Target, dynein light chain from Basidiomycota: MSSEALNSPPATSALSSESSSNVRSLKPVIKNVDMSEDMQSETIEIAYDALEKFSVEKDMAGHVKRTMDQKFGPTWHAVVGQRYGSYVTHETKHFIYFYLGQMAFLLWRA

Starting antibody Fv, with heavy chain (HC) and light chain (LC) each numbered sequentially: VH: QVQLKESGPGLVAPSQSLSITCTVSGFTHKFYQVNWVRQPPGKGLEWLGMIWYNGQTAYNSALKSRLSISKDNSKSQVFLKMNSLHTDDTARYYCARSYPGVMDYWGQGTTLTVSS VL: DIQMTQSPASLSASVGETVTITCRASGNIGDWLAWYQQKQGKSPQLLVYYADRLADGVPSRFSGSGSGTQYSLKINSLQPEDFGSYYCQHSYGVPWTFGGGTKLEIK

Predicted structure:
């Protein structure tokens, strides 16, 4: 029953080694942020996991939104795609907009 | 490492209230949740609810009116309160840490018997 | 609320056999499905998360599979330490629910 192996790594995606894509070599480019550095790190990890698991932006957004809700508490919203304008109202310290490669991730809690 | 330990009253009369404490220790992720799960003798597991790092809670729908989960970060403690106890509430009560959606560390559990 | 229907409720098997336990969700749970093992008198232990990922330290004879509403736990080449109870649990959204459990006994 050793759950400590799952708890030693920082994130669920860190326990999976099946993915062999080059997604993890993408450097995050943060465009706008109001979020603690600890939460930023975990959020970016969730986005990497989404890129590894899914090829359709809708599925990536769903995965990211649900993981954020479970990890940090509801209610998060996610938009994932390559080009879009956005304007949202968010809870203080719960907003990030960043790129991994050409994929933009817009996440906020409200 | 991460440890969870439940402590509670053991034996309680019907109609009274239960209060169980889960003490968490060890290095862990900052953004974990603590869950309460119970298991009546010889039966399966039943999720009771959880509390996130920021104090938000969620509860089992059938038991929501009788449950309250809270925490004291300064003592690394999470509390389960259950009102209006019935003999069907006799069970082993576990606290378990989750991250995310997965209960990866469990306490040993504490037994509650509801009997007159 | 999403209900988990787990089957069989009990199963007898011999050491060396392969067994499969199934869970059906009443709605799509997007692979937010975990499997736990509980030995007599002990706390549950995580085996599988996100439907098919093994928790660290879990032997490779365990495997999870499935998607949508149908999920399975397979145990190849049963060992004496594998006997006990098994539970599935979804975490797609609150409330979380467990399956009814499967008791795996030595034949």

Every structure and binding outcome here comes from a computational prediction, not a measurement.

## Trial 1

Problem: LC V94, in CDR-L3, has no lasting contact with the target. How should LC V94T rank in predicted binding against the baseline, initially the starting design?

Solution: About level, so the baseline stays. Threonine makes no lasting contact either, and its hydroxyl probably has no partner.

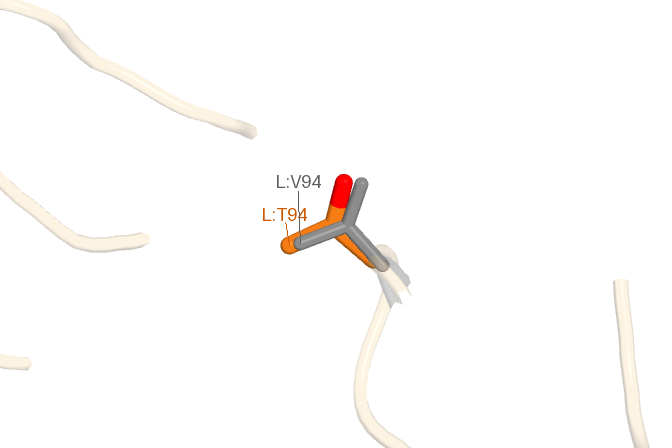
LC V94T, with the old side chain gray and the new one orange; target residues, blue in these close-ups, are too distant to appear. Throughout, dashed lines are the polar contacts of just the one model drawn; the discussion ignores those that don't recur across predictions.

## Trial 2

Problem: HC W52 (CDR-H2) hydrogen-bonds to the backbone of target D69 and Q70 and lies against F72, G73 and P74. LC Y50 rests on target K53 and H63, while HC Y105 has no stable contact. Is predicted binding gained or reduced with HC W52D, HC Y105R and LC Y50Q?

Solution: Greatly reduced, with no reliable placement on the target. Removing two interface rings plausibly costs packing, though no substitution is isolated.

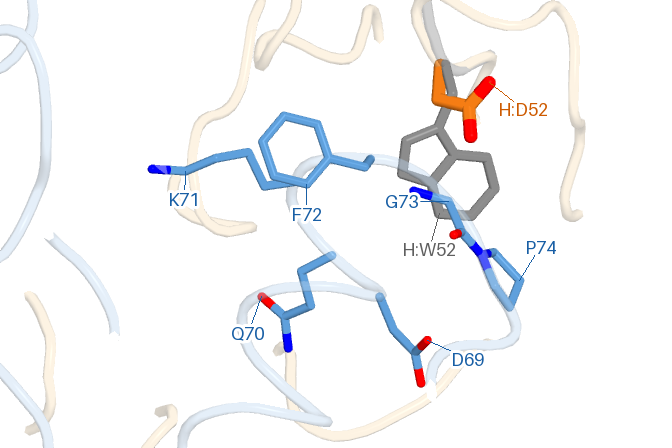
HC W52D overlaid on the baseline pose, beside target D69 through P74.

## Trial 3

Problem: LC R53 sits near the like-charged target K53, and LC Y92 leans on target R66. HC R97 and D104 make no lasting target contact. What is the net predicted effect of HC R97S, HC D104L, LC R53L and LC Y92G?

Solution: A large loss, with no dependable pose. Any relief of repulsion may be outweighed by losing the tyrosine or disturbing the base of CDR-H3.

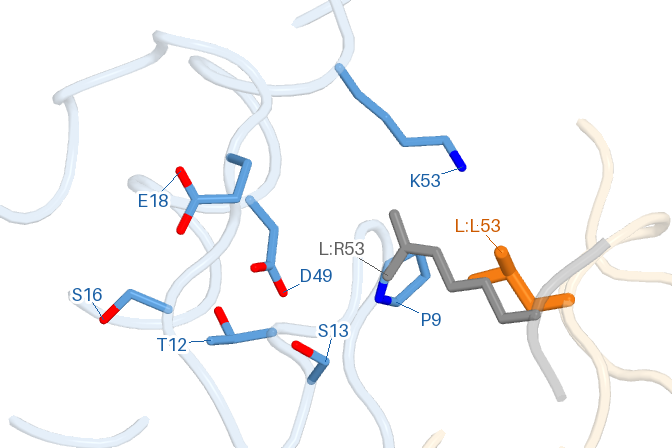
LC R53L with nearby target residues, including D49 and K53.

## Trial 4

Problem: HC H29, in CDR-H1, only grazes target E42. Where should HC H29W rank in predicted binding?

Solution: Far below the baseline, and its placement is uncertain. Tryptophan may be too bulky for this part of the loop.

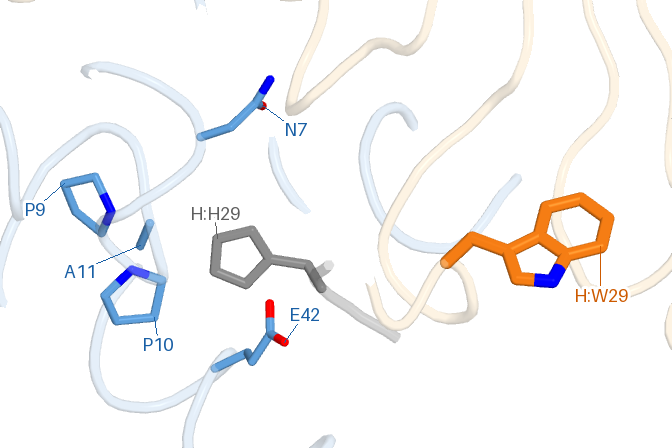
HC H29W overlaid on the baseline pose, near target P9, P10 and E42.

## Trial 5

Problem: HC F31 (CDR-H1) nestles against target D38, M39, E42 and F72. LC R53 lies near target K53, while HC D104 and LC D56 lack stable target contacts. Do HC F31L, HC D104G, LC R53K and LC D56N raise or reduce predicted binding?

Solution: They reduce it sharply, leaving no trustworthy pose. Leucine may cover the helical patch less well than a flat ring, but the other substitutions could contribute.

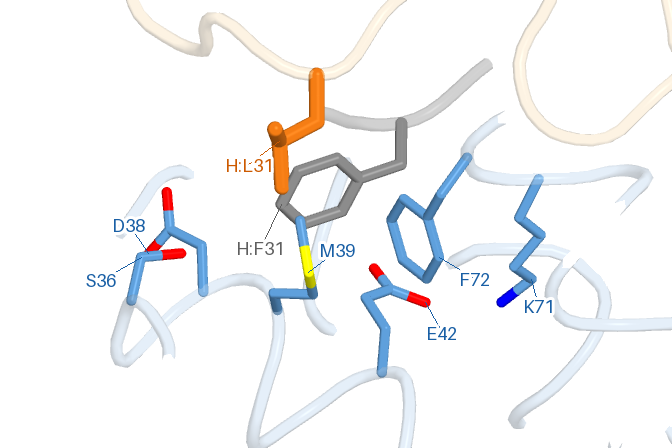
HC F31L beside target D38, M39, E42 and F72.

## Trial 6

Problem: LC W32, in CDR-L1, lies along R66, T67 and Q70 of a target helix. What net effect is predicted for LC W32F?

Solution: A gain, making this the baseline. Phenylalanine keeps target R66 and Q70 but leaves T67. HC Y99 loses its hydrogen bond to target K71, and HC P100 its packing on target Q70. The smaller ring may fit more easily, but these contacts do not explain the gain.

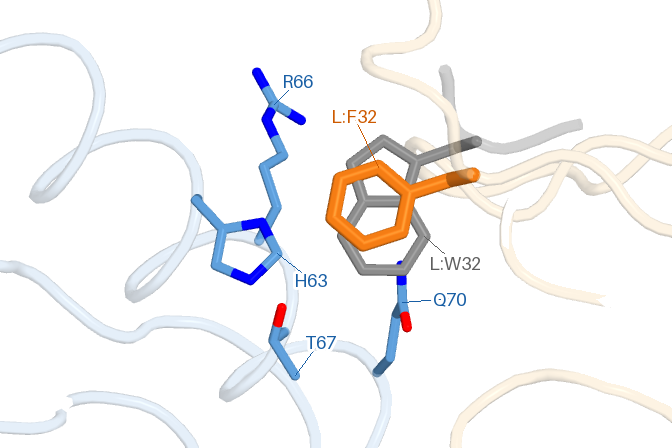
LC W32F beside target H63, R66, T67 and Q70.

## Trial 7

Problem: HC W52 grips the target stretch from D69 to P74, and HC Q56 hydrogen-bonds to target R109 and the P74 backbone. LC Y50 contacts target K53 and H63, and LC Y92 target R66. How should the variant with HC W52F, HC Q56R, LC Y50T and LC Y92R rank?

Solution: Far below the baseline in predicted binding, without a credible pose. Phenylalanine lacks tryptophan's hydrogen-bond donor, and both arginines replace partners of target arginines. Either could matter.

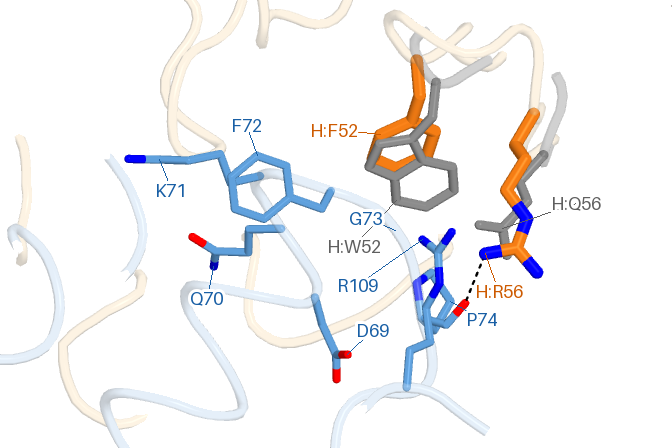
HC W52F and Q56R beside target D69 through P74 and R109.

## Trial 8

Problem: HC G101, in CDR-H3, just brushes target Q70. Is predicted binding gained or reduced with HC G101L?

Solution: Greatly reduced. Leucine packs against target Q70, and HC Y53 gains hydrogen bonds to target H94 and R109. However, HC F31 leaves target E42, and HC Q33 and W52 lose bonds to the target backbone at Q70 and D69, respectively. In this setting, the added bulk may unsettle neighboring contacts.

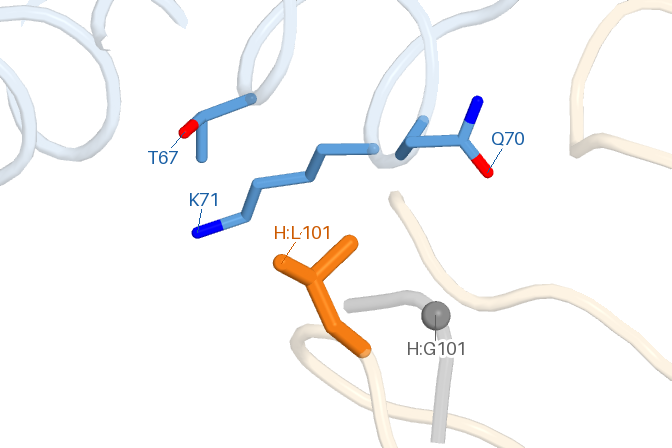
HC G101L beside target T67, Q70 and K71.

## Trial 9

Problem: HC F31 covers target D38, M39, E42 and F72, LC F32 rests on target R66 and Q70, and LC R53 neighbors target K53. What is the net predicted effect of HC F31A, LC F32R and LC R53Q?

Solution: A large loss, with no reliable pose. Two packing rings disappear and a positive charge arrives near target R66, all plausible costs.

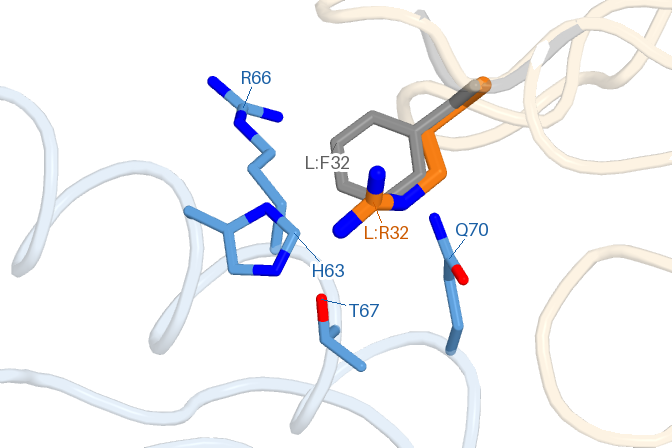
LC F32R overlaid on the baseline pose, near target H63, R66, T67 and Q70.

## Trial 10

Problem: HC K30 (CDR-H1) forms a salt bridge with target D38. HC G101 grazes target Q70, and LC G93 grazes target R66. Where should HC K30R, HC G101L and LC G93S together rank in predicted binding?

Solution: Above the baseline, and all three carry forward. Arginine keeps the bridge and adds a hydrogen bond to target S36, leucine packs on target T67, Q70 and K71, and serine makes only glancing contact. HC Y53 gains the same bonds as in trial 8 and the same backbone bonds disappear, but HC F31 keeps target E42. Leucine's value apparently depends on one or both accompanying substitutions.

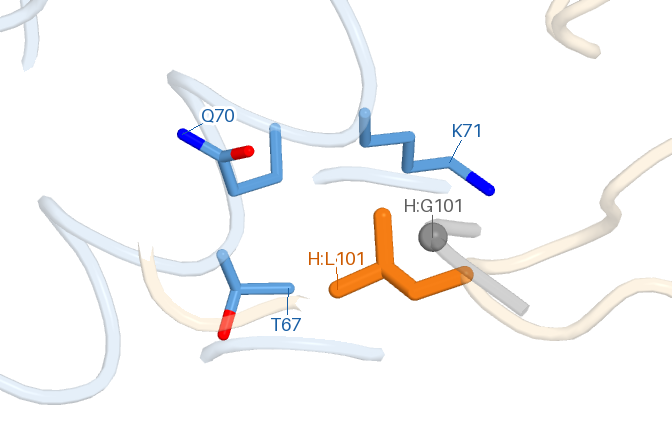
HC G101L with target T67, Q70 and K71.

## Trial 11

Problem: HC R30 bonds to target S36 and D38, and LC F32 now lies on target H63, R66 and T67. LC S93 and V94 skim target Q70, the serine also R66. Is predicted binding gained or reduced with HC R30K, LC F32Y, LC S93G and LC V94T?

Solution: Greatly reduced. Tyrosine trades packing for hydrogen bonds to target H63 and T67, lysine keeps target D38 but loses S36, and HC L101 leaves target K71. As in trial 8, the leucine may suffer without HC R30 and LC S93.

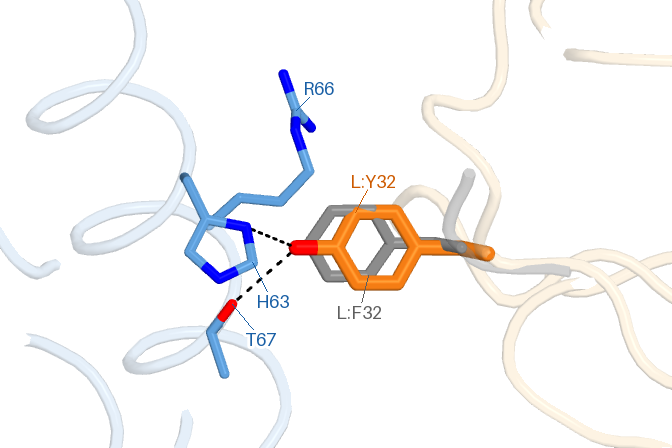
LC F32Y beside target H63, R66 and T67.

## Trial 12

Problem: HC F31 still sits against target D38, M39, E42 and F72. What net effect is predicted for HC F31Y?

Solution: A loss. Tyrosine hydrogen-bonds to target S36 but gives up packing on E42, and HC Q56 loses its bond to target R109. Accommodating the hydroxyl probably displaces the ring.

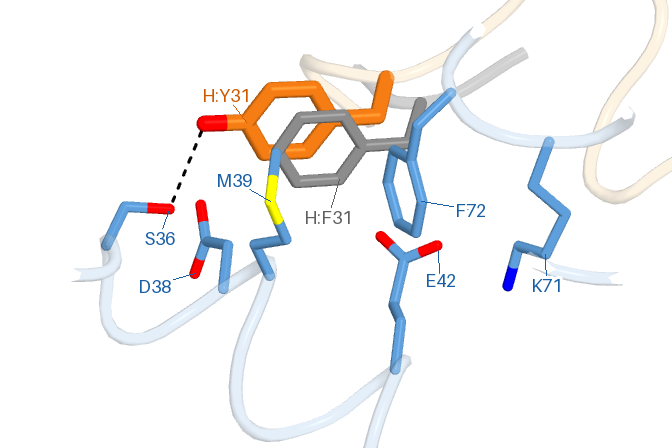
HC F31Y beside target S36, D38, M39, E42 and F72.

## Trial 13

Problem: HC P100 (CDR-H3) brushes target K71, and LC V94 brushes target Q70. HC V102 and LC G30 have no lasting target contact. How should HC P100S, HC V102A, LC G30D and LC V94T together rank in predicted binding?

Solution: Above the baseline, which they replace. None of the new residues engages the target firmly, but the HC Y99 backbone gains a hydrogen bond to target K71. The effect may be indirect, perhaps through a CDR-H3 freed of proline's constraint.

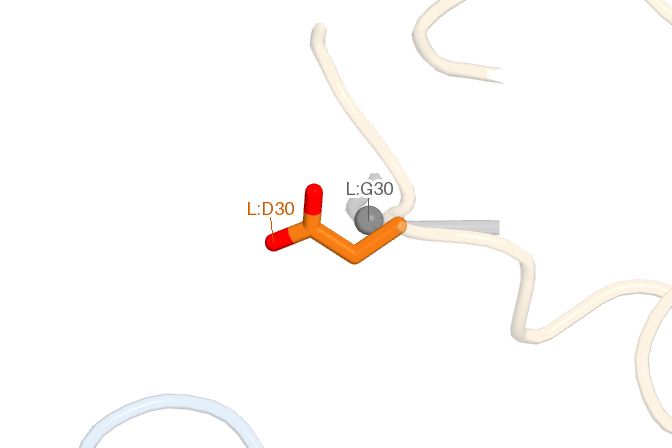
LC G30D, with no target residue near enough to draw.

## Trial 14

Problem: HC R30 holds target S36 and D38, while HC Q56 touches target G73 and bonds to the P74 backbone. LC F32 packs on target H63, R66 and T67, and LC S93 skims target Q70. Do HC R30K, HC Q56E, LC F32Y and LC S93D raise or reduce predicted binding?

Solution: They reduce it. Glutamate forms a salt bridge with target R109, tyrosine bonds to target H63 and T67, and aspartate makes only light contact. These gains seem insufficient: HC position 30 loses both its bonds, HC Y53 its bond to target R109, and HC Y99 its bond to target K71.

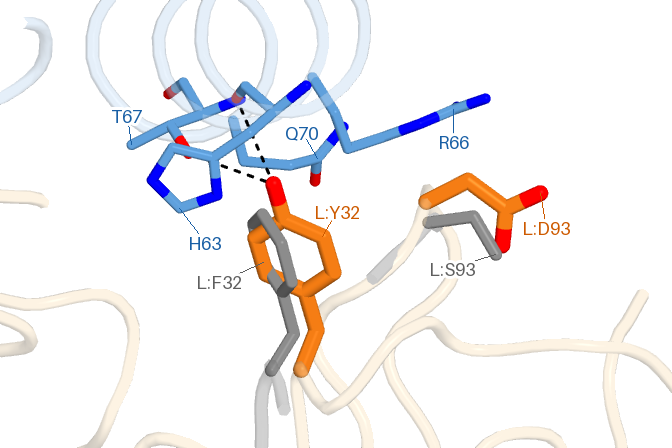
LC F32Y and S93D beside target H63, R66, T67 and Q70.

## Trial 15

Problem: HC R30 bonds to target S36 and D38, HC L101 packs on target Q70 and K71, and LC S93 grazes target Q70. What is the net predicted effect of HC R30K, HC L101G and LC S93G?

Solution: A loss. Lysine retains only the salt bridge, and the HC G101 backbone bonds to target Q70. LC F32 and S91 also pick up target Q70, but HC W52 stops packing on it and HC Y53 loses target H94 and R109. This reversal of trial 10 supports the trio's joint value.

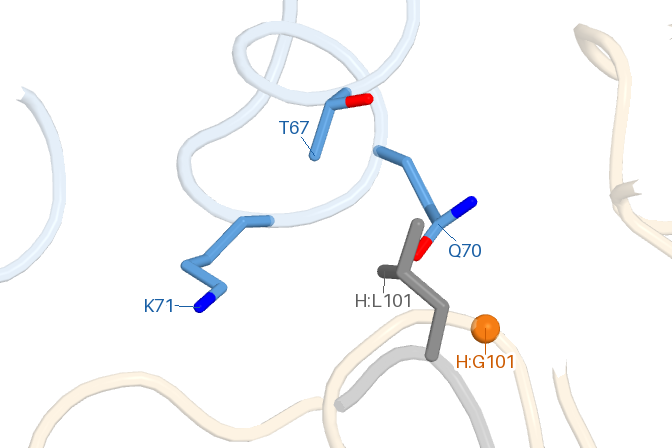
HC L101G beside target T67, Q70 and K71.

## Trial 16

Problem: LC T94 lightly touches target Q70. Where should LC T94R rank in predicted binding?

Solution: Far below the baseline. Arginine reaches target P74, and new contacts form elsewhere with target Q70 and K53. Yet HC Y53 loses target H94 and R109, and HC L101 leaves target K71. The long, charged side chain may disturb the heavy chain's seating where valine and threonine do not.

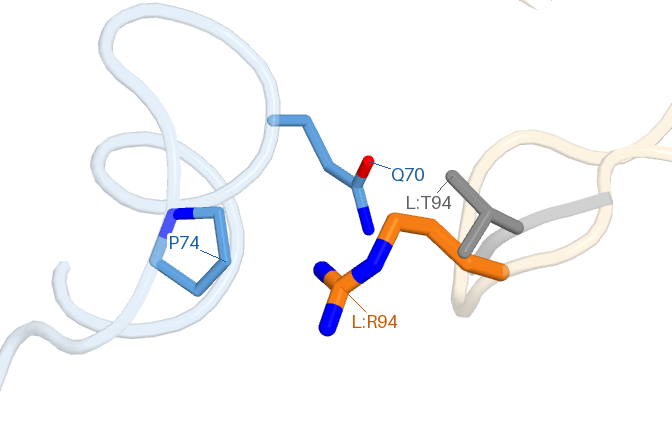
LC T94R beside target Q70 and P74.

## Trial 17

Problem: HC F31 covers target D38, M39, E42 and F72. HC Y99 bonds to target E42 and K71, and LC Y92 both packs on and bonds to target R66. Is predicted binding gained or reduced with HC F31V, HC Y99W and LC Y92N?

Solution: Greatly reduced, and the pose shifts. Valine keeps only target F72, tryptophan merely packs on target E42, and asparagine grazes target R66 and Q70. HC R30 loses its bonds and LC F32 leaves target R66, suggesting that the original rings collectively help position the antibody.

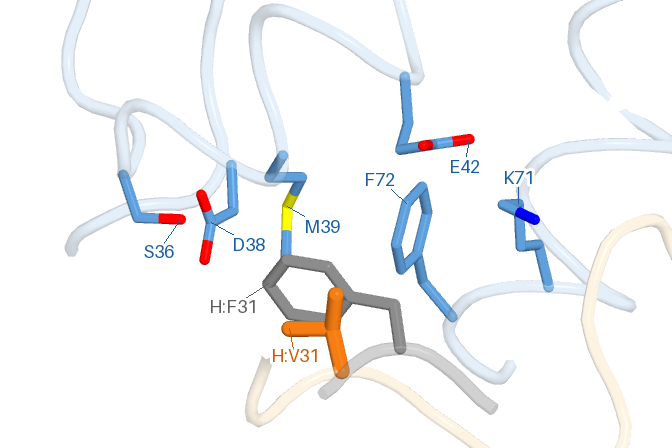
HC F31V beside target D38, M39, E42 and F72.

## What the predictions favor

The best design comes from trial 13 and is predicted to bind far better than the start. It carries HC K30R, P100S, G101L and V102A, and LC G30D, W32F, G93S and V94T.

Final sequence: VH: QVQLKESGPGLVAPSQSLSITCTVSGFTHRFYQVNWVRQPPGKGLEWLGMIWYNGQTAYNSALKSRLSISKDNSKSQVFLKMNSLHTDDTARYYCARSYSLAMDYWGQGTTLTVSS VL: DIQMTQSPASLSASVGETVTITCRASGNIDDFLAWYQQKQGKSPQLLVYYADRLADGVPSRFSGSGSGTQYSLKINSLQPEDFGSYYCQHSYSTPWTFGGGTKLEIK

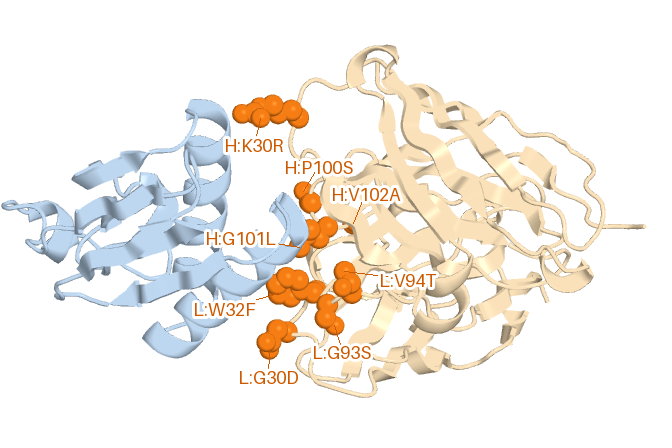
The final complex, with the target pale blue, the binder pale orange and side chains that differ from the start as orange spheres.

The predictions favor aromatic packing edged with polar bonds. Phenylalanine suits HC 31, against target D38, M39, E42 and F72, and LC 32, against target H63, R66 and T67. HC W52 spans target Q70 and F72 through P74, with HC Q33 and Q56 bonding to the nearby target backbone. Tyrosines both pack and hydrogen-bond: HC Y53 at target F72, H94 and R109, HC Y99 at target E42, LC Y50 at target H63, and LC Y92 at target R66. Salt bridges join LC D31 to target K53 and LC R53 to target D49, though many of these residues are never tested alone.

Arginine at HC 30, reaching target S36 and D38, leucine at HC 101, against target Q70 and K71, and serine at LC 93 are favored as a set. The predictions argue against adding that leucine alone, tryptophan at HC 29, tyrosine at HC 31, arginine at LC 94, and replacing several interface rings at once. A new hydrogen bond or salt bridge offers little when it displaces the contacts around it.